# Editing an antibody Fv against a WXG100 family protein

The target is a WXG100 family type VII secretion target from a Chloroflexota bacterium: MVSMPGLGDADACDRAAGDCDRAAQQLDGPIQSLSSVRGTVSSGWQGTAADSLGQSVQDRQKTLRQAQTDLRGAASSLRAAASQIRDAYRAQQQRQAQQRSSAALSH

The starting Fv, numbered sequentially along each chain, was: VH: EVQLVESGAEVKKPGSSVKVSCKASGGLSDSDYISWVRQAPGQGLEWMGGIYEDDGDTNYAQKFQGRVTITADRSTSTVYMELSGLRSEDTAVYYCARQRLSTENDGLDLWGRGTLVTVSS VL: QSVLTQPPSASGTPGQRVTISCSGSSSDFVMLDVYWYQQLPGTAPKLLIYRNDKRPSGVPDRFSGSKSGTSASLAISGLRSEDEADYYCATLDYSQLPTVFGGGTKLTVL

Modelled complex:
């Protein structure tokens, strides 16, 4: 038993896209915090241990940036899905209306 | 208010390199990404690469991989694009442009005025 | 990588509505948001539309965008002589952050 997607499914995709965008935006705080830590390490330390810690902090920052861009990509895909569902729904409604008009004219 | 101020026009010989600068006069946030886009005379826009000014992380278009190097100087809020092995086909206006990837509007929303690089013998 | 196809030119008269199309590779383009840039003669490009149909602050509402499947459109209603410019569509691939531009459309206002 499979129901066809409707306008409610498209709305749900748009809401999920919004959630992904907000989550991506919320990663800015942690990314900025890691930038501050990296700056503190680079200005306050020298040597191999400082270089290693700085690189580790930068690696974590890159991971958070990747999570941010992954969420943006998911949001874009969800908007595309919502658009496709709405287009399919409108096309079906137009076909049904045309079929009813054609039937009414053929007597 | 942020402005992107690019370095002045350059005339270069084939085979040499050019380094164009882009200074963000109002500073950049940690999540801002600076892209380089070029436009040959009478031609369209072509993305070359970009950089997070904050940590120097870069991306390059495949066409320019190995010829372009993008760097940043965080202390001066300046990004640099260096293109090597110049040919006459590299004659173009070179733009820097900002993307705010952490916001809803993540397009190229702020552009420098462009730097004309002319490659001639 | 994806190629974005735009008509090389478009034209209209003041007060008319004009549309500029943008189409791309079916699988990649369908899943990507579309952006539009206006380039007035002798100037840098300016962001006109982001994420298919959104206007940045300061862009008049006579500029509108839409996207359906493999095609996107920029519409300019109430055409004005100052709208004479080159218009570029673009996509942003979040996996690698490259911006891909269309070939551009030169709009002439007659």
């Amino acid at each position: 038993m499979v129901s066809m997607p409707g306008l409610g499914d498209a709305d749900a995709c748009d809401r999920a896209a919004g959630d992904c965008d907000r989550a991506a935006q919320q990663l800015d705080g942690p990314i900025q915090s890691l930038s501050s830590v990296r700056g503190t390490v680079s200005s306050g330390w020298q040597g191999t241990a400082a270089d290693s810690l700085g690189q580790s902090v930068q690696d974590r920052q890159k991971t958070l940036r990747q999570a941010q861009t992954d969420l943006r990509g998911a949001a874009s895909s969800l908007r595309a899905a919502a658009s496709q569902i709405r287009d399919a729904y409108r096309a079906q409604q137009q076909r049904q209306a045309q079929q009813r008009s054609s039937a009414a004219l053929s007597h | 208010e942020v402005q992107l101020v690019e370095s002045g026009a350059e005339v270069k010989k084939p085979g040499s390199s050019v380094k164009v600068s882009c200074k963000a006069s109002g500073g950049l946030s940690d999540s801002d990404y600076i892209s380089w886009v070029r436009q040959a005379p009478g031609q369209g826009l072509e993305w070359m690469g970009g950089i997070y000014e904050d940590d120097g992380d870069t991306n390059y278009a495949q066409k320019f991989q190995g010829r372009v190097t993008i760097t940043a100087d965080r202390s001066t809020s300046t990004v640099y694009m260096e293109l090597s092995g110049l040919r006459s086909e590299d004659t173009a206006v070179y733009y820097c442009a900002r993307q705010r990837l952490s916001t809803e509007n993540d397009g190229l929303d702020l552009w420098g005025r462009g730097t004309l690089v002319t490659v001639s013998s | 990588q994806s190629v974005l196809t735009q008509p090389p030119s478009a034209s209209g008269t003041p007060g008319q509505r004009v549309t500029i199309s943008c189409s791309g590779s079916s699988s990649d383009f369908v899943m990507l948001d579309v952006y539009w840039y206006q380039q007035l003669p002798g100037t840098a490009p300016k962001l006109l539309i982001y994420r298919n149909d959104k206007r940045p602050s300061g862009v008049p509402d006579r500029f509108s965008g839409s996207k359906s499947g493999t095609s996107a459109s920029l519409a300019i209603s109430g055409l004005r002589s100052e709208d004479e410019a080159d218009y570029y569509c673009a996509t942003l691939d979040y996996s690698q952050l490259p911006t891909v531009f269309g070939g551009g459309t030169k709009l002439t206002v007659l």

Every structure and binding outcome here was predicted by computation, and none was measured.

## VH D54Y and D57W

With VH D54Y and D57W, predicted binding was sharply reduced, and the Fv could not be placed reliably on the target. In the parent, here the starting design, both CDR-H2 aspartates faced basic residues. VH Asp54 formed salt bridges with target Arg38 and Arg65 and hydrogen bonds with Ser35 and Gln61, while VH Asp57 paired with target Lys62. Bulky, neutral rings probably could not replace that charge pairing, though either edit may have caused the loss.

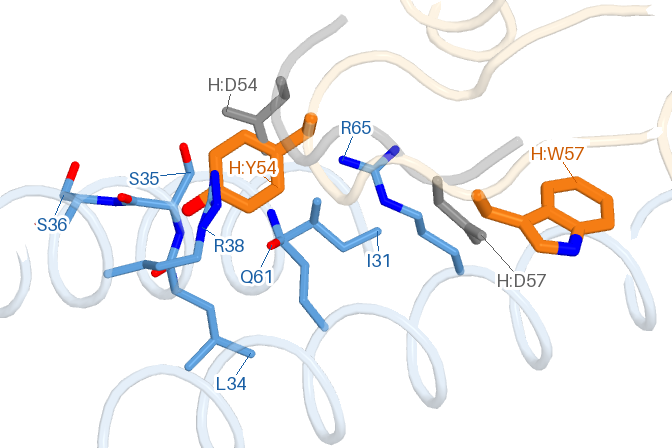
VH D54Y and D57W laid onto the parent's pose near target Ser35, Arg38, Gln61 and Arg65, with old side chains gray, new ones orange and target residues blue. These views use one predicted model apiece and draw its polar contacts as dashes; the text goes by what most predictions agree on, which may be fewer bonds.

## VH Y52E and D55H

The modelled interface deteriorated badly with VH Y52E and D55H, leaving no dependable pose. Both CDR-H2 positions had engaged target Arg65, VH Tyr52 by packing and VH Asp55 through a salt bridge. The variant in effect moved the negative charge from one position to the other, so a nearby acid alone did not seem to satisfy this arginine.

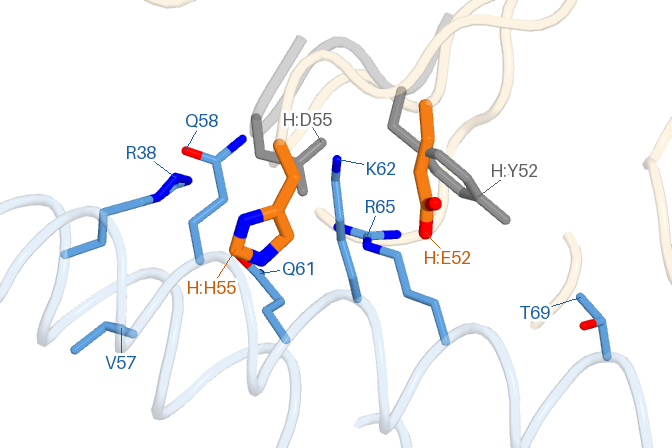
VH Y52E and D55H laid onto the parent's pose, with target Gln58, Lys62 and Arg65.

## VH Y52G

VH Y52G alone produced a large predicted loss, with no trustworthy binding mode. Glycine removed the ring that had rested against target Arg65. Aromatic rings suit arginine's flat, charged end, so that contact probably mattered, although glycine may also have loosened the loop.

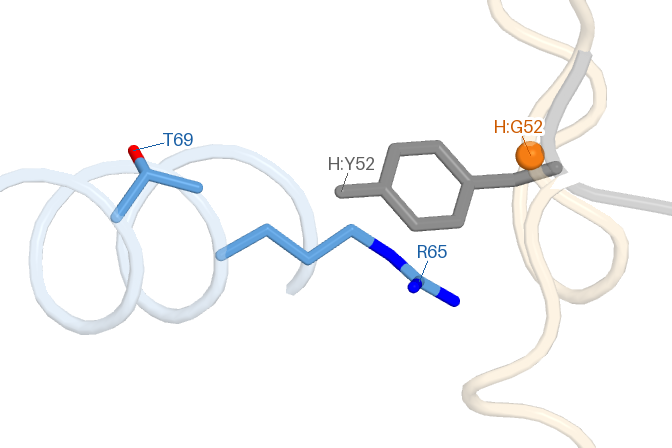
VH Y52G laid onto the parent's pose beside target Arg65 and Thr69.

## VH D30S and D55E

The variant carrying VH D30S and D55E was expected to be a stronger binder and became the parent. In CDR-H1, VH Ser30 hydrogen-bonded to target Gln32, which the aspartate had only packed against, and kept the backbone bond to Arg65. The longer VH Glu55 retained the salt bridge to target Arg65 and the backbone bond to Gln58.

Elsewhere, VH Asp106 gained a salt bridge to target Arg72, while VH Asp54 lost its own to Arg65. Adding a hydrogen bond while conserving the charge at VH 55 may have helped, but neither edit was tested alone.

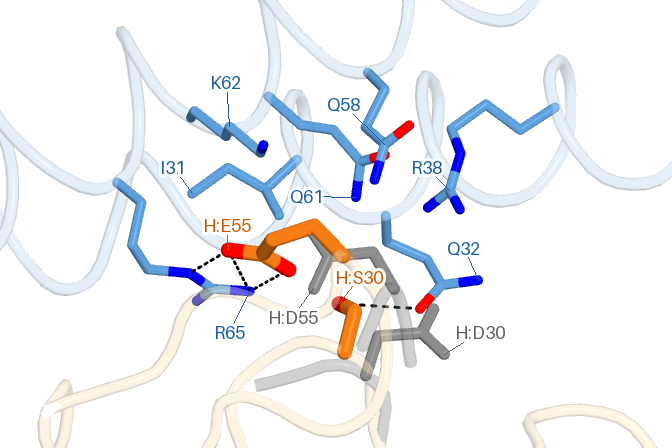
VH D30S and D55E with target Gln32, Gln58 and Arg65.

## VH Y52D and S102N

Combining VH Y52D and S102N made the modelled interaction much weaker, and no convincing pose emerged. VH Ser102, in CDR-H3, had hydrogen-bonded to target Asp28 and packed against Gln68. Its replacement may have contributed, but losing the VH Tyr52 ring from target Arg65 was the likelier cause, since that had been enough on its own.

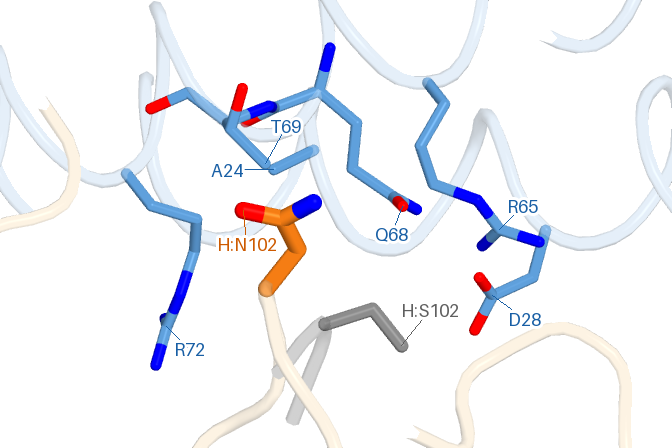
VH S102N laid onto the parent's pose near target Asp28, Gln68 and Arg72.

## VH E55F

Predicted binding was reduced by VH E55F, and the Fv adopted a different pose. The glutamate's links to target Arg65 and Gln58 disappeared, and VH Phe55 lay farther along the helix against Thr69, Arg72 and Gly73. The acid apparently helped to fix where CDR-H2 sat.

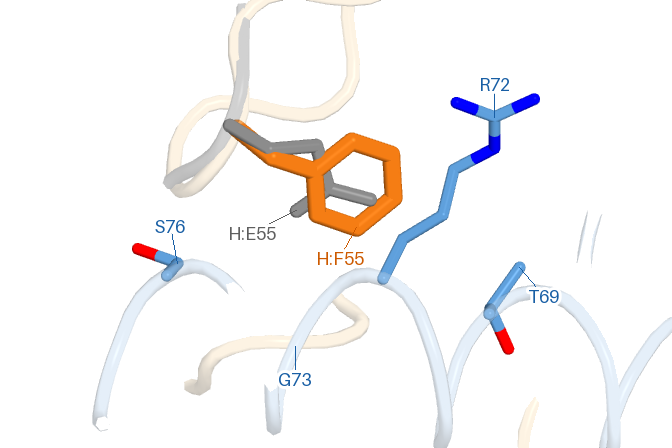
VH E55F with target Thr69, Arg72, Gly73 and Ser76, the parent laid onto the new pose.

## VH E55F and S102N

Together, VH E55F and S102N gave a steep predicted loss. The pose changed again, with VH Phe55 against target Thr69, Arg72 and Gly73. VH Asn102 packed against target Gln66, whereas the serine had reached Asp28 and Gln68. The drop exceeded that for E55F alone, suggesting that asparagine added a cost in this displaced arrangement.

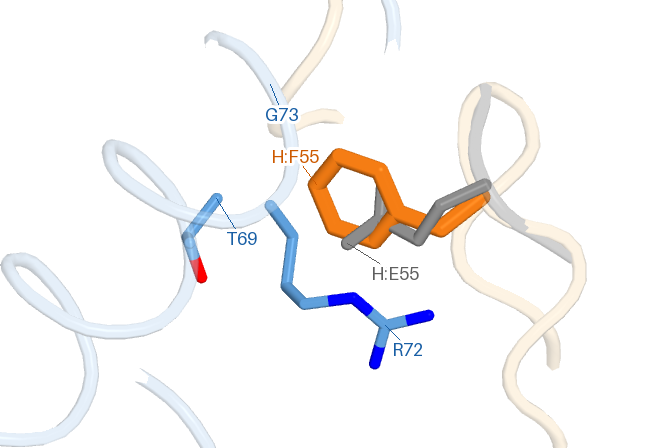
VH E55F with target Thr69, Arg72 and Gly73, the parent laid onto the new pose.

## VH T103S

VH T103S left predicted binding essentially unchanged, and the parent was kept. This CDR-H3 position bonded to target Arg72 through its backbone both before and after, which probably explains why threonine's methyl group was dispensable. New packing elsewhere, including VL Tyr94 and Leu97 against target Thr69, brought no clear benefit.

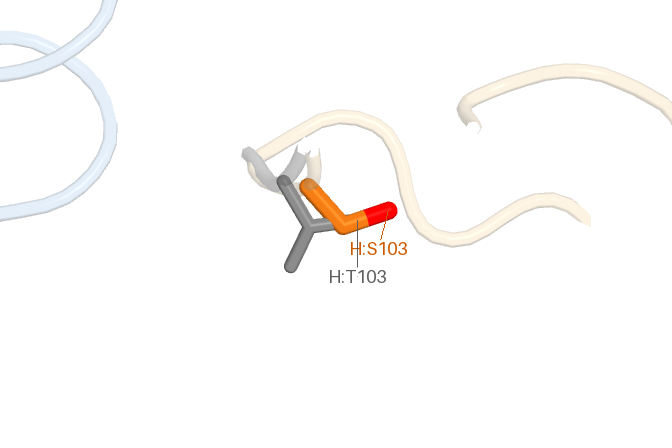
VH T103S, with no target residue close enough to be drawn.

## VH Y33V and S102N

The modelled interface deteriorated severely with VH Y33V and S102N, and the pose became uncertain. VH Ser102 had contacted target Asp28 and Gln68, but VH Tyr33 in CDR-H1 had no consistent target contact. The tyrosine may have supported neighbouring loops, though the contacts did not show which edit was responsible.

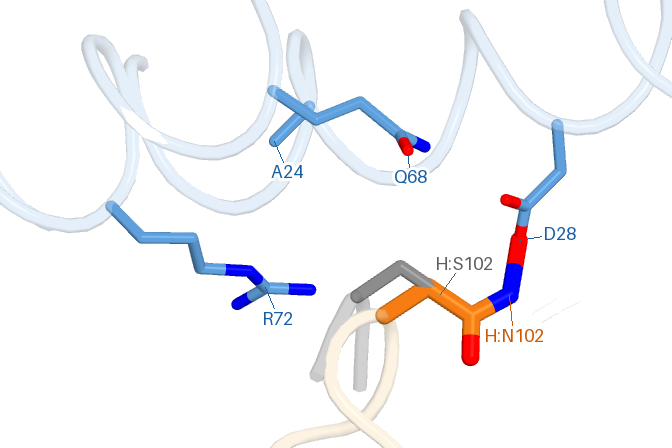
VH S102N near target Asp28, Gln68 and Arg72.

## VH S102N and VL L32P

Predicted binding was improved by VH S102N with VL L32P, and this variant became the parent. VH Asn102 kept the serine's hydrogen bond to target Asp28 and its packing against Gln68. In CDR-L1, VL Pro32 grazed target Ser76, as leucine had, and also Ala80.

The clearer changes were nearby. VL Asp33 gained packing against target Arg79 and framework VL Gly69 made a backbone bond to Asp87, while VL Met31 lost contact with Ser76 and Ser77. Proline restricts the backbone and may have reshaped the loop, but the gain can only be credited to the pair.

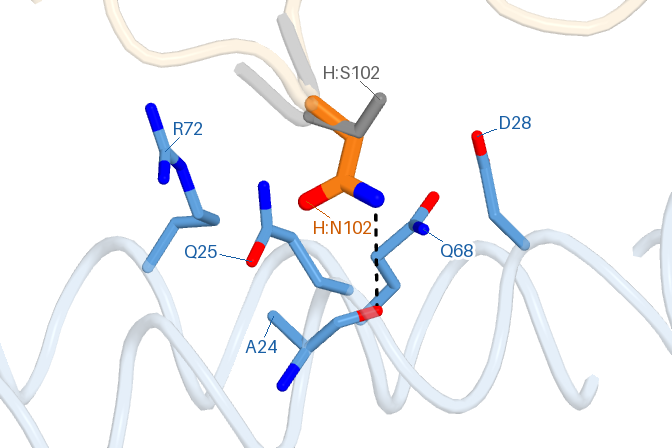
VH S102N with target Gln25, Asp28, Gln68 and Arg72.

## VL R51E

The VL R51E variant was expected to be a far weaker binder and had no reliable pose. In CDR-L2, VL Arg51 had formed a salt bridge with target Asp21 and packed against Arg79, despite the like charges of Arg72 and Arg79. An acid might seem suited to those arginines, but it would repel Asp21, and that pairing apparently counted for more.

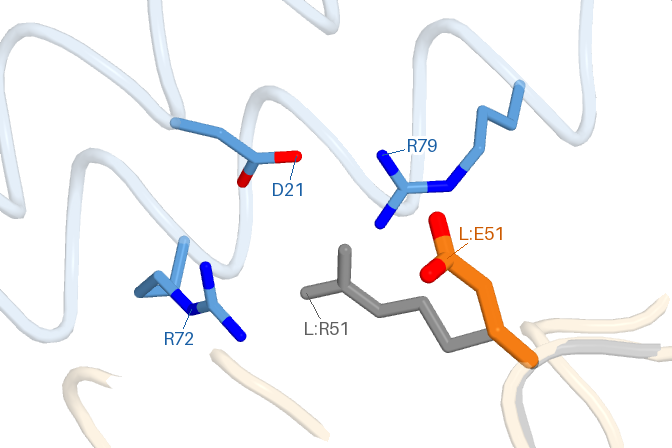
VL R51E laid onto the parent's pose among target Asp21, Arg72 and Arg79.

## VH D106Q and VL R51W

With VH D106Q and VL R51W, the modelled interaction got weaker. VH Gln106, in CDR-H3, only brushed target Arg72, where the aspartate had made a salt bridge. VL Trp51 packed against target Asp21 and Arg79 but offered no charge. Packing evidently did not make up for the lost ion pairs, though their separate costs were unresolved.

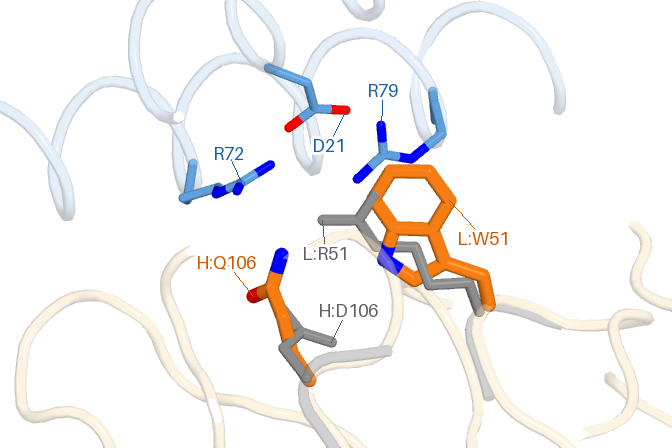
VH D106Q and VL R51W with target Asp21, Arg72 and Arg79.

## VH D54E and VL D33R

VH D54E and VL D33R brought a predicted loss. VH Glu54 still hydrogen-bonded to target Ser35 but lacked the aspartate's salt bridge to Arg38 and bond to Gln61, suggesting that the extra length fitted poorly. VL Arg33 reached target Asp21, but turned a salt bridge with Arg79 into a meeting of like charges. Either change could have been costly.

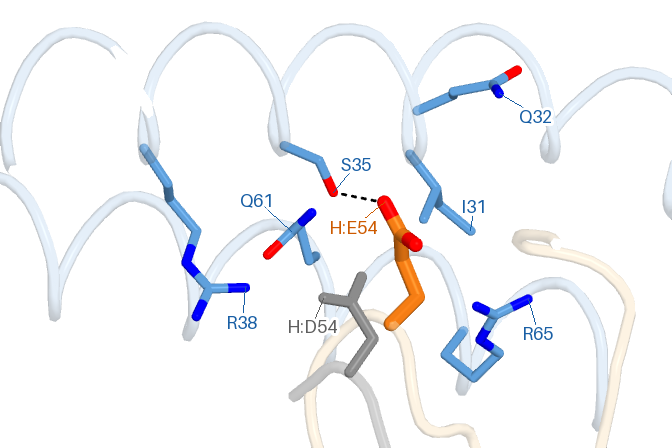
VH D54E with target Ser35, Arg38, Gln61 and Arg65.

## VH D106Y

The modelled interface improved with VH D106Y, which was carried forward in the new parent. VH Tyr106 packed against target Arg72 in place of the salt bridge, plausibly because a broad ring complements arginine well.

The effects spread beyond the edit. VH Ser31 gained a hydrogen bond to target Arg65, and VL Asp33 gained a backbone bond and packing at Ser76. Meanwhile, hydrogen bonds from VH Leu101 to target Arg72 and from VH Asn102 to Asp28 were lost.

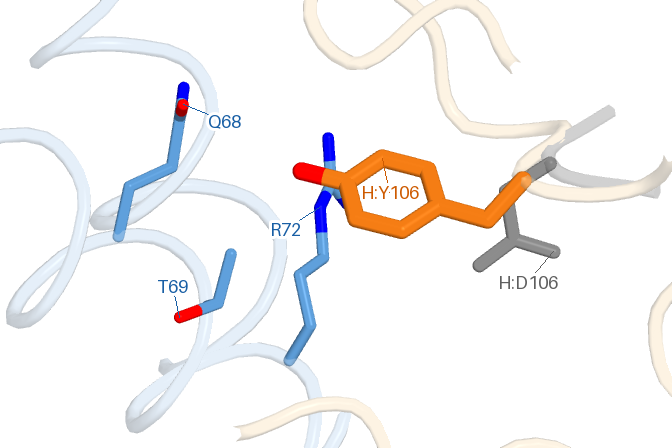
VH D106Y beside target Gln68, Thr69 and Arg72.

## VH E104L and VL S95Y

Predicted binding fell with VH E104L and VL S95Y, and the pose shifted. In CDR-H3, VH Glu104 had been in slight contact with target Arg72, and leucine found no steady partner. In CDR-L3, VL Tyr95 packed against target Thr69, whereas the serine's backbone had bonded to Gln66. VH Thr103 and Tyr106 both lost hold of target Arg72, which may have outweighed the new contacts.

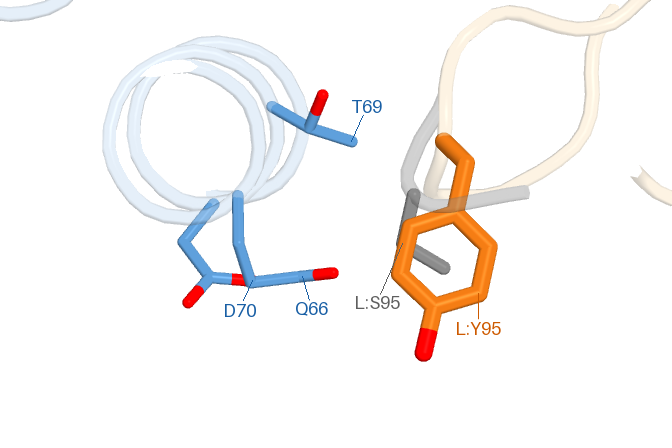
VL S95Y with target Gln66, Thr69 and Asp70.

## VH L101W and VL D33S

A large predicted loss followed VH L101W and VL D33S, again with a shifted pose. In CDR-H3, VH Leu101 had packed against target Arg65, but tryptophan lay against Arg72. VL Ser33 kept none of the aspartate's contacts with target Ser76 and Arg79, and VL Arg51 lost its salt bridge to Asp21. Added bulk and a missing charge may both have unseated the Fv.

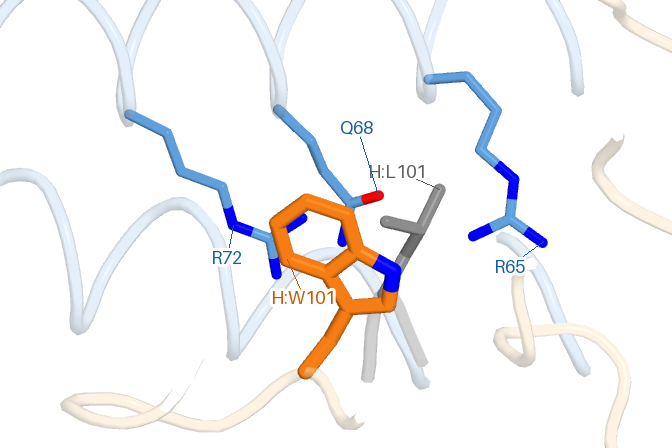
VH L101W with target Arg65, Gln68 and Arg72.

## VH Y106E

VH Y106E made the modelled interaction much weaker. Glutamate both packed against target Arg72 and formed a salt bridge with it, so local contacts did not explain the loss. Farther away, hydrogen bonds vanished between VH Ser31 and target Arg65, VL Asp33 and Ser76, and VL Ser95 and Gln66. Tyrosine may have seated the whole Fv better than either acid.

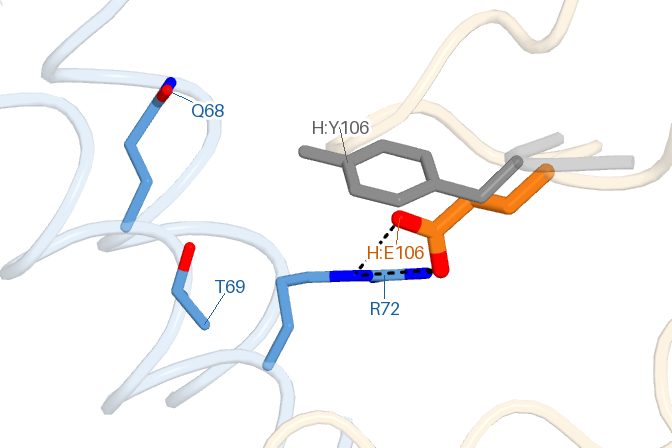
VH Y106E beside target Gln68, Thr69 and Arg72.

## VH D54V and VL R51H

With VH D54V and VL R51H, the Fv was expected to be a much weaker binder. VH Val54 merely skimmed target Ser35, giving up the aspartate's hydrogen bonds and its salt bridge to Arg38. The shorter, mostly neutral VL His51 hardly reached target Asp21 or Arg79. Both chains thus lost an ion pair, which probably accounted for the drop.

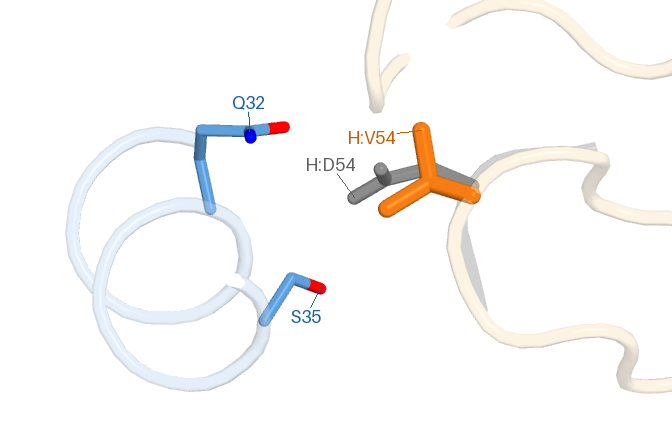
VH D54V near target Gln32 and Ser35, the parent laid onto the new pose.

## The final design and what the target wants

The best design combined VH D30S, D55E, S102N and D106Y with VL L32P. It had a confidently modelled interface, and its predicted binding was far better than that of the starting Fv.

Its sequence was: VH: EVQLVESGAEVKKPGSSVKVSCKASGGLSSSDYISWVRQAPGQGLEWMGGIYEDEGDTNYAQKFQGRVTITADRSTSTVYMELSGLRSEDTAVYYCARQRLNTENYGLDLWGRGTLVTVSS VL: QSVLTQPPSASGTPGQRVTISCSGSSSDFVMPDVYWYQQLPGTAPKLLIYRNDKRPSGVPDRFSGSKSGTSASLAISGLRSEDEADYYCATLDYSQLPTVFGGGTKLTVL

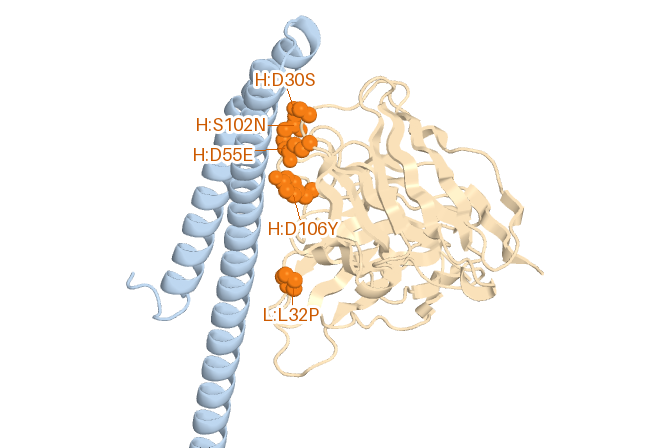
The whole final complex, with the target pale blue, the binder pale orange and side chains that differ from the start shown as orange spheres.

On this helical, arginine-rich face, the predictions favor acids at VH Asp54, Glu55 and Asp57, opposite target Arg38, Arg65 and Lys62, and at VL Asp33, opposite target Arg79. They also favor a positive charge at VL Arg51 to meet target Asp21. Single edits supported the charges at VH 55 and VL 51, while the others were altered only in pairs.

Aromatic packing is favored at VH Tyr52 against target Arg65 and at VH Tyr106 against target Arg72. Small polar side chains suit VH Ser30 and Ser31, which bond to target Gln32 and Arg65, and VH 103 accepts threonine or serine. VH Asn102 and VL Pro32 are supported only as a combination.

The predictions argue against replacing the CDR-H2 acids with hydrophobic residues, removing either of those tyrosines, or reversing the charge at VL 51. Above all, they discourage placing an acid beside every target arginine, since a tyrosine fared better at VH 52 and 106, and the parent's arginine at VL 51.